User: What is the target of this minibinder?

Target sequence: MSVRKYELLFIVRPTLSDQEVAAFIEQVKGHIGNVGATLTQVQNLGRRQLAYEIDHVREGTYVLMHFEGNGVEIAELDRRLRVSDAVLRHIIIRIDEELKRAERMKRRRQRKAARRARAASRPAREGAKGKGGGGEEKA

Starting binder: GAAEAERLMREARAIMATGDKDKARAQLRKMQAYLNEHDGPAARRLRLLFRIMQLENGIYVPPQ

This is the structural model for those sequences.
Amino acid sequence: MSVRKYELLFIVRPTLSDQEVAAFIEQVKGHIGNVGATLTQVQNLGRRQLAYEIDHVREGTYVLMHFEGNGVEIAELDRRLRVSDAVLRHIIIRIDEELKRAERMKRRRQRKAARRARAASRPAREGAKGKGGGGEEKA
Amino acid sequence: GAAEAERLMREARAIMATGDKDKARAQLRKMQAYLNEHDGPAARRLRLLFRIMQLENGIYVPPQ
């Protein structure tokens, strides 16, 4: 089975203090490990206004995590998040193809930028410094 | 460019405030089309809002 990459995004209810949110984040990291997945990234995105009121709540703390697994782990992780009183909403998305596409675009940009920089910095001829023989003295 | 990403974000927030899932799905597809062709700081901000919109509406739009 190939390794699959996932993103978990969830909203923690505003009734939790910053310290309680930090403790809950550690709990979710534990869930990811317990279901057999490998955590690769955690970001606390901070308190944000919801664009739409959910369950009479208009704000919450957004937390993003990336993890790897083979797919069998997702149903149990999803279930644990669904039953948590601290979580207002969550979503788990497979991100392999998105990451591959982003990497291809980054490489293309870097190659184009390198070509432009080389073309812009190269005179039509290197004759300005006159090193026609082969020796190079510039440090 | 960055102006287009900002316009897409403003439209998305307006749609999210209505709770209209058909409009939300349509907007998510427009945002995905932009994200398929753009990378950088503006695209990363739009991608975060894209994720939030999927989350708050319970809608999934695949990357293709």

Model: It is bS6, a protein of the bacterial small ribosomal subunit. The site spans hydrophobic strand residues such as Leu9, Ile91 and Ile93, a loop around Tyr52, and a charged helix bearing Glu98, Arg101 and Arg109. All structures and binding effects here are computed, not measured. Each trial is compared with the best design so far, called the template.

User: Does Q54M weaken the interaction with the target?

Model: No, the predicted interaction tightens. In binder helix 3, Gln54 only grazes target Ile91 and Ile93, whereas methionine settles against Ile91. A nonpolar side chain probably suits this patch better, although binder Asn36 and Tyr60 lose their packing. Q54M enters the template.

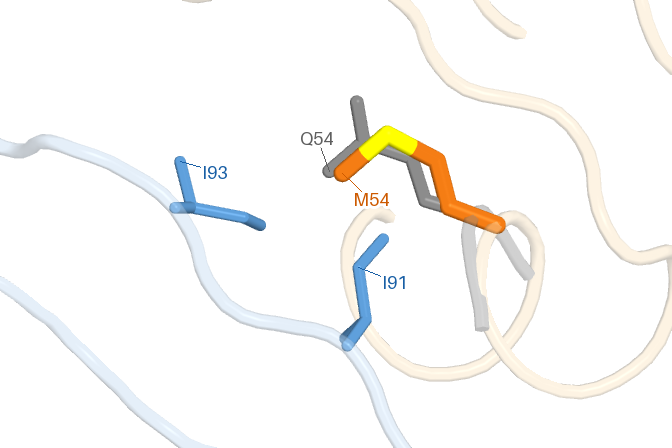
Q54M beside target Ile91 and Ile93, with the old side chain gray, the new one orange and target residues blue. Here and below, any dashes link polar atoms that lie close in one sampled model; the discussion ignores those that don't recur across predictions.

User: Any binding benefit from G40D/E56I?

Model: None, the pair is a predicted liability. In helix 3, binder Glu56 hydrogen-bonds to target Tyr62 and the Ala51 backbone. Isoleucine trades those bonds for packing against target Tyr52 and Ile54, while binder loop residue Asp40 finds no steady partner. The lost bonds may be responsible, but neither substitution is tested alone.

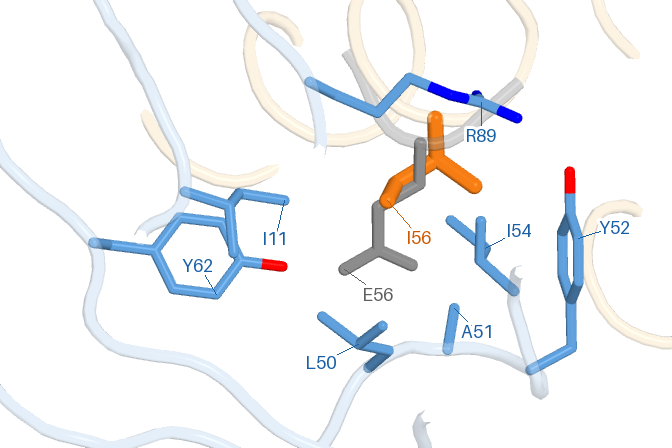
E56I with target residues including Ala51, Tyr52, Ile54 and Tyr62.

User: Does L55E/E56W strengthen or weaken the complex?

Model: It greatly weakens the modelled complex. Binder Leu55, in helix 3, nestles among target Leu9, Ile11, Tyr62 and Ile91. The variant cannot be placed reliably, so its contacts are unknown, but burying a charge while removing binder Glu56's side-chain bonds is plausibly costly.

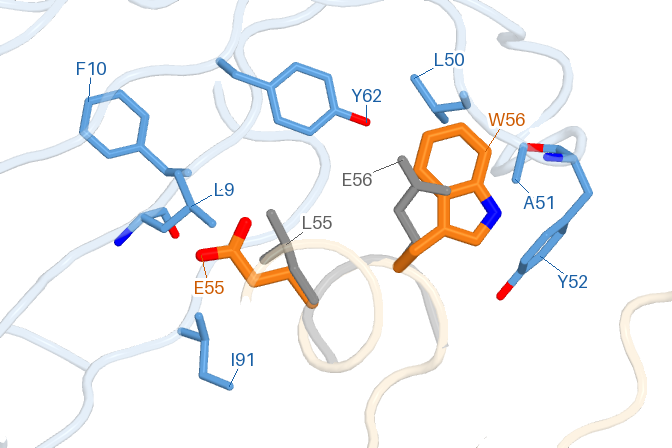
L55E/E56W laid onto the template's pose, near target Leu9, Tyr52, Tyr62 and Ile91.

User: Does the L48R/M54E variant show enhanced affinity over the template?

Model: No, predicted affinity is sharply diminished. In the template's helix 3, Leu48 brushes target Leu45 and Met54 rests on target Ile91. No dependable binding arrangement emerges for the variant, perhaps because both new charges would face hydrophobic residues.

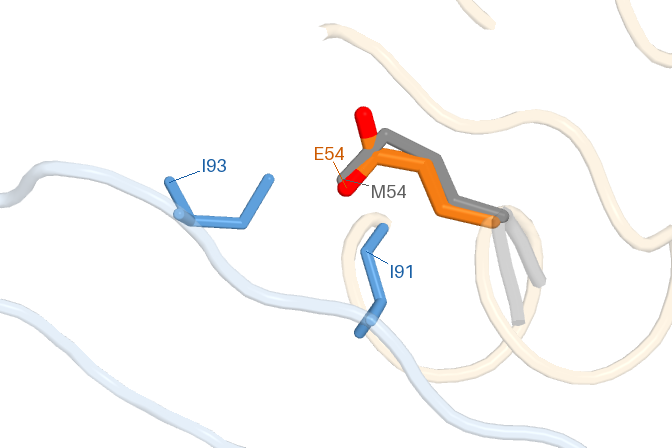
M54E beside target Ile91 and Ile93.

User: Does P63L/Q64M weaken the interaction?

Model: Yes, it is predicted to. In the binder's tail, position 63 moves from target Ile93 to Glu98, and position 64 exchanges a backbone hydrogen bond to target Arg101 for packing. Greasy side chains may be poor partners for these charged residues.

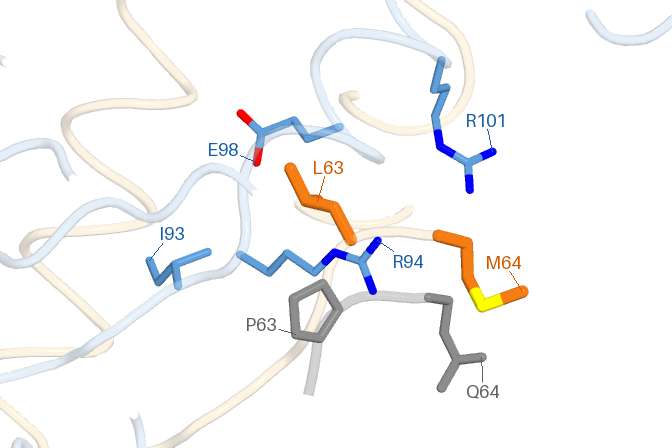
P63L/Q64M with target Ile93, Arg94, Glu98 and Arg101.

User: Is there any benefit from N36Q/G58R?

Model: Yes, a predicted benefit. In binder helix 2, Gln36 lies against target Arg101, which the shorter asparagine scarcely reaches. Binder loop residue Arg58 adds packing against target Arg89 despite their like charges. Binder Glu56 and Pro63 also gain contacts, with target Ile54 and Glu98 respectively. This trial cannot divide the credit, and both substitutions join the template.

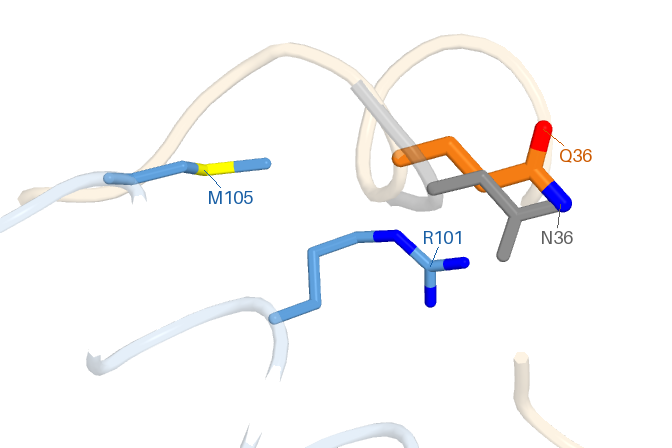
N36Q beside target Arg101 and Met105.

User: Does M16Y strengthen or weaken the complex?

Model: It weakens it considerably in the prediction. Met16, in binder helix 1, sits against target Ala51, while tyrosine merely skims target Tyr52. Binder Leu55 and Pro63 also lose some packing, suggesting that the ring disturbs the wider fit.

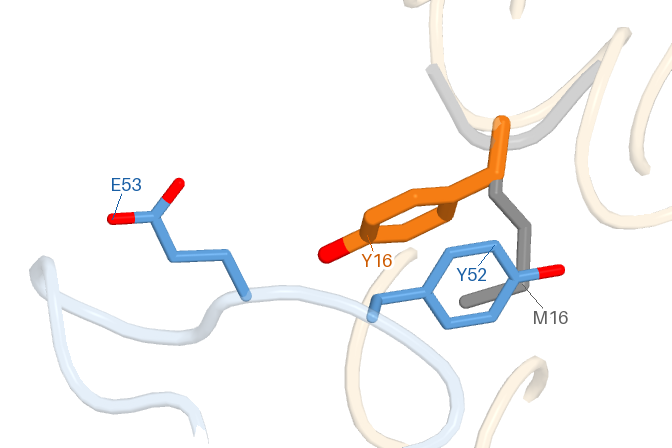
M16Y near target Tyr52 and Glu53, with the old binder laid onto the new pose.

User: Does D39Q/R58L enhance affinity over the template?

Model: No, computed affinity is much diminished. Binder loop residue Asp39 forms a salt bridge with target Arg109 and touches Met105, and neutral glutamine keeps neither contact. Binder Leu58 still meets target Arg89, but binder Pro63 loses its packing. The missing bridge is a likely contributor, though it is not isolated.

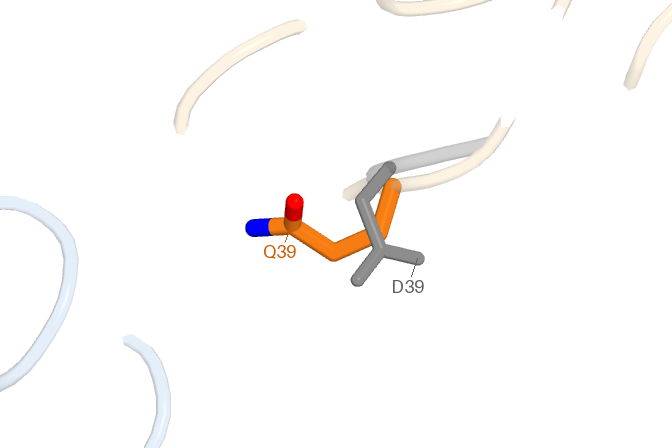
D39Q, with the old binder laid onto the new pose and no target residue close enough to draw.

User: Does R13E weaken the interaction?

Model: Yes, the modelled interaction weakens. Neither residue at this position in binder helix 1 steadily touches the target, so the contacts do not explain the result.

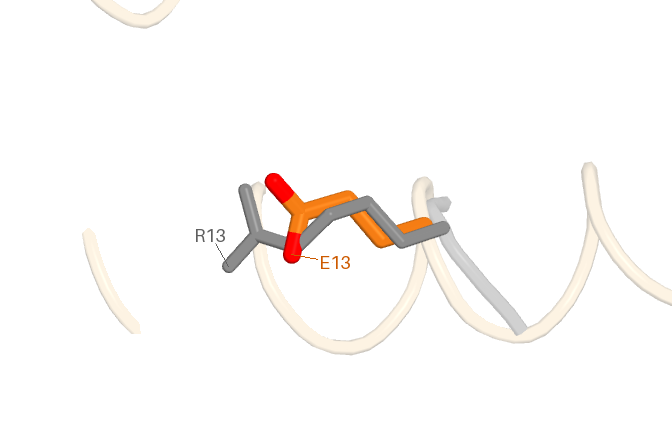
R13E, with no target residue close enough to draw.

User: Any binding benefit from L48R/I52Q?

Model: None, it is a serious predicted liability. Binder Ile52, in helix 3, leans on target Tyr62, and the variant has no trustworthy placement. Losing nonpolar surface may be the cause. L48R appears in an earlier steep loss too, but never alone.

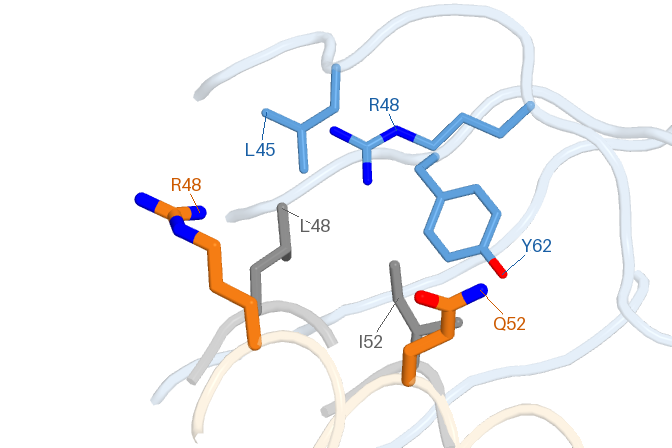
L48R/I52Q with target Leu45, Arg48 and Tyr62.

User: Does L55V strengthen or weaken the complex?

Model: It strengthens the predicted complex. Valine keeps leucine's contacts with target Leu9, Arg89, His90 and Ile91 but gives up Ile11 and Tyr62. Meanwhile, binder Tyr60 gains a hydrogen bond to the target Arg94 backbone. The smaller, still hydrophobic side chain may let the binder seat better. L55V is carried forward.

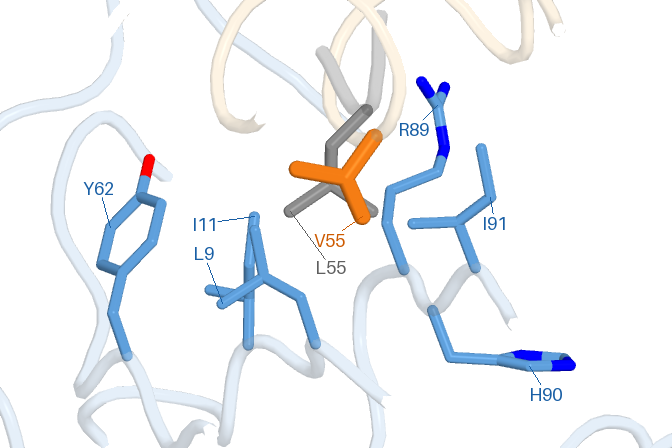
L55V among target Leu9, Ile11, Tyr62, Arg89, His90 and Ile91.

User: Does the N57W variant show enhanced affinity?

Model: No, expected affinity falls steeply. At the end of binder helix 3, Asn57 hydrogen-bonds to target Tyr52. Tryptophan packs there instead, and binder Tyr60 loses its bond to target Arg94. A compact polar group seems to fit better than a large ring.

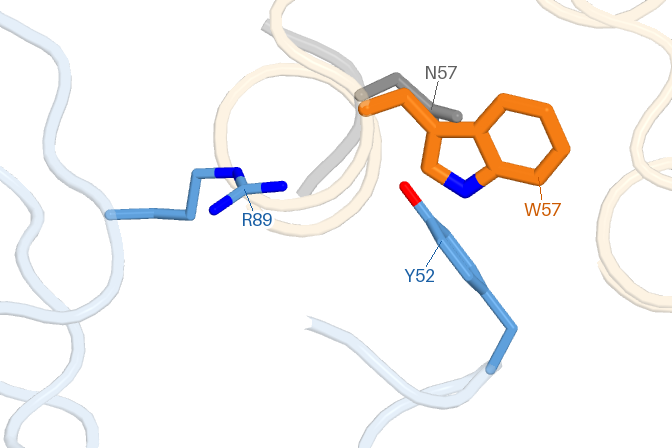
N57W beside target Tyr52 and Arg89.

User: Does R47H weaken the interaction?

Model: Yes, severely, according to the prediction. Arg47, in binder helix 3, makes a salt bridge with target Glu98. The variant's placement is uncertain, but histidine, shorter and mostly neutral, probably cannot maintain that pairing.

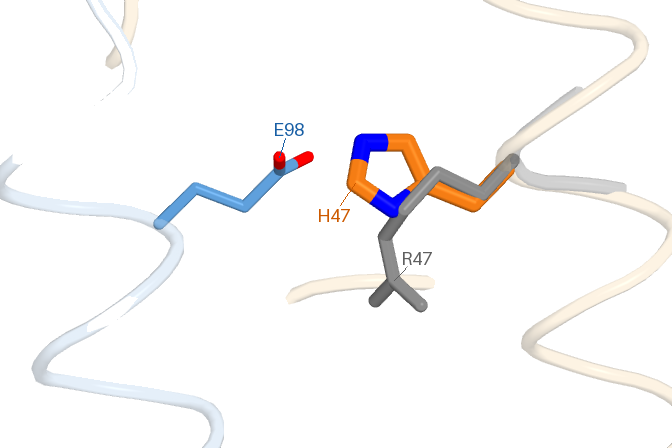
R47H laid onto the template's pose, near target Glu98.

User: Does Y60V bring any benefit?

Model: None, it carries a large predicted cost. Binder loop residue Tyr60 covers target Ile91 and Ile93 and bonds to the Arg94 backbone. Valine retains only Ile91, and binder Pro63 also leaves target Ile93. Renewed contact between binder Asp39 and target Met105 apparently cannot compensate.

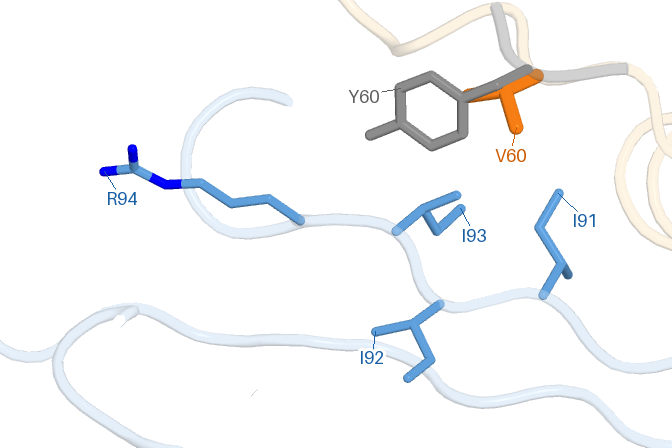
Y60V with target Ile91, Ile92, Ile93 and Arg94.

User: Does Q36N strengthen or weaken the complex?

Model: It weakens the computed complex. Binder Asn36 still touches target Arg101, but the backbone hydrogen bond that Gln36 makes to it disappears, as does binder Tyr60's bond to target Arg94. This lone reversal supports a contribution from glutamine itself.

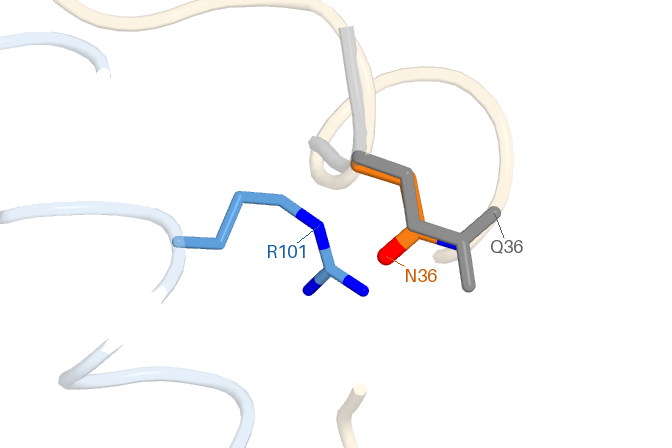
Q36N beside target Arg101.

User: Does the R47Y variant show enhanced affinity over the template?

Model: No, predicted affinity is greatly diminished, and no reliable pose emerges. Like histidine, tyrosine lacks arginine's long, positively charged side chain, which again points to the salt bridge with target Glu98.

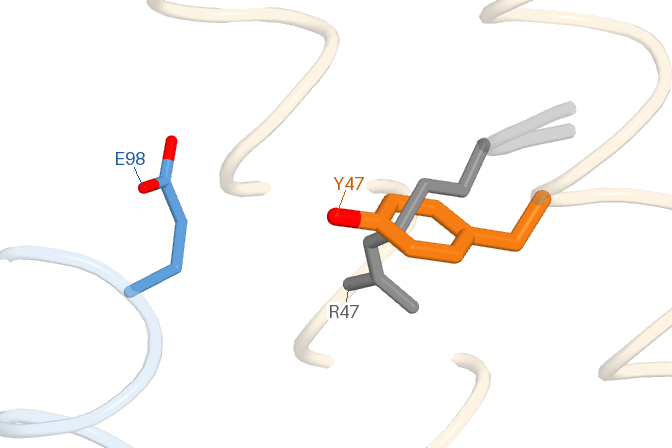
R47Y beside target Glu98.

User: Which design comes out best overall?

Model: The template carrying N36Q/Q54M/L55V/G58R. It is predicted to bind far better than the starting design, and its interface is modelled with confidence.

Final sequence: GAAEAERLMREARAIMATGDKDKARAQLRKMQAYLQEHDGPAARRLRLLFRIMMVENRIYVPPQ

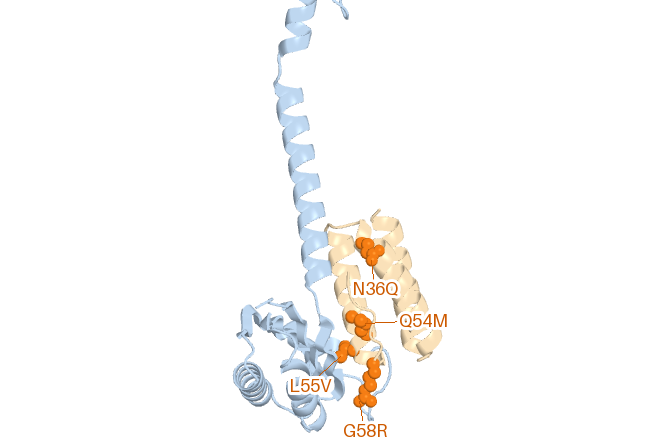
The final complex, with the target pale blue, the binder pale orange and side chains that differ from the start as orange spheres.

User: What does this target want from a binder?

Model: The predictions favor a nonpolar face on binder helix 3, with Met54 against target Ile91 and Ile93, compact Val55 against target Leu9 and Ile91, and Ile52 against target Tyr62. Binder Tyr60 extends that packing and adds a hydrogen bond, while flexible Met16 meets target Ala51.

Around this core, they favor matched polar partners: binder Arg47 with target Glu98, binder Gln36 with target Arg101, and binder Asn57 with target Tyr52. Acidic binder residues Asp39 and Glu56 look worth keeping for target Arg109 and Tyr62 respectively, although they, like binder Ile52 and Arg58, change only in paired substitutions. Binder Arg51 bridges target Glu7 and Glu98 but is untested.

The predictions argue against charges facing the hydrophobic strands, bulky rings at binder positions 16 and 57, an acid at 13, and side chains at 36, 47 or 60 that give up their polar bonds.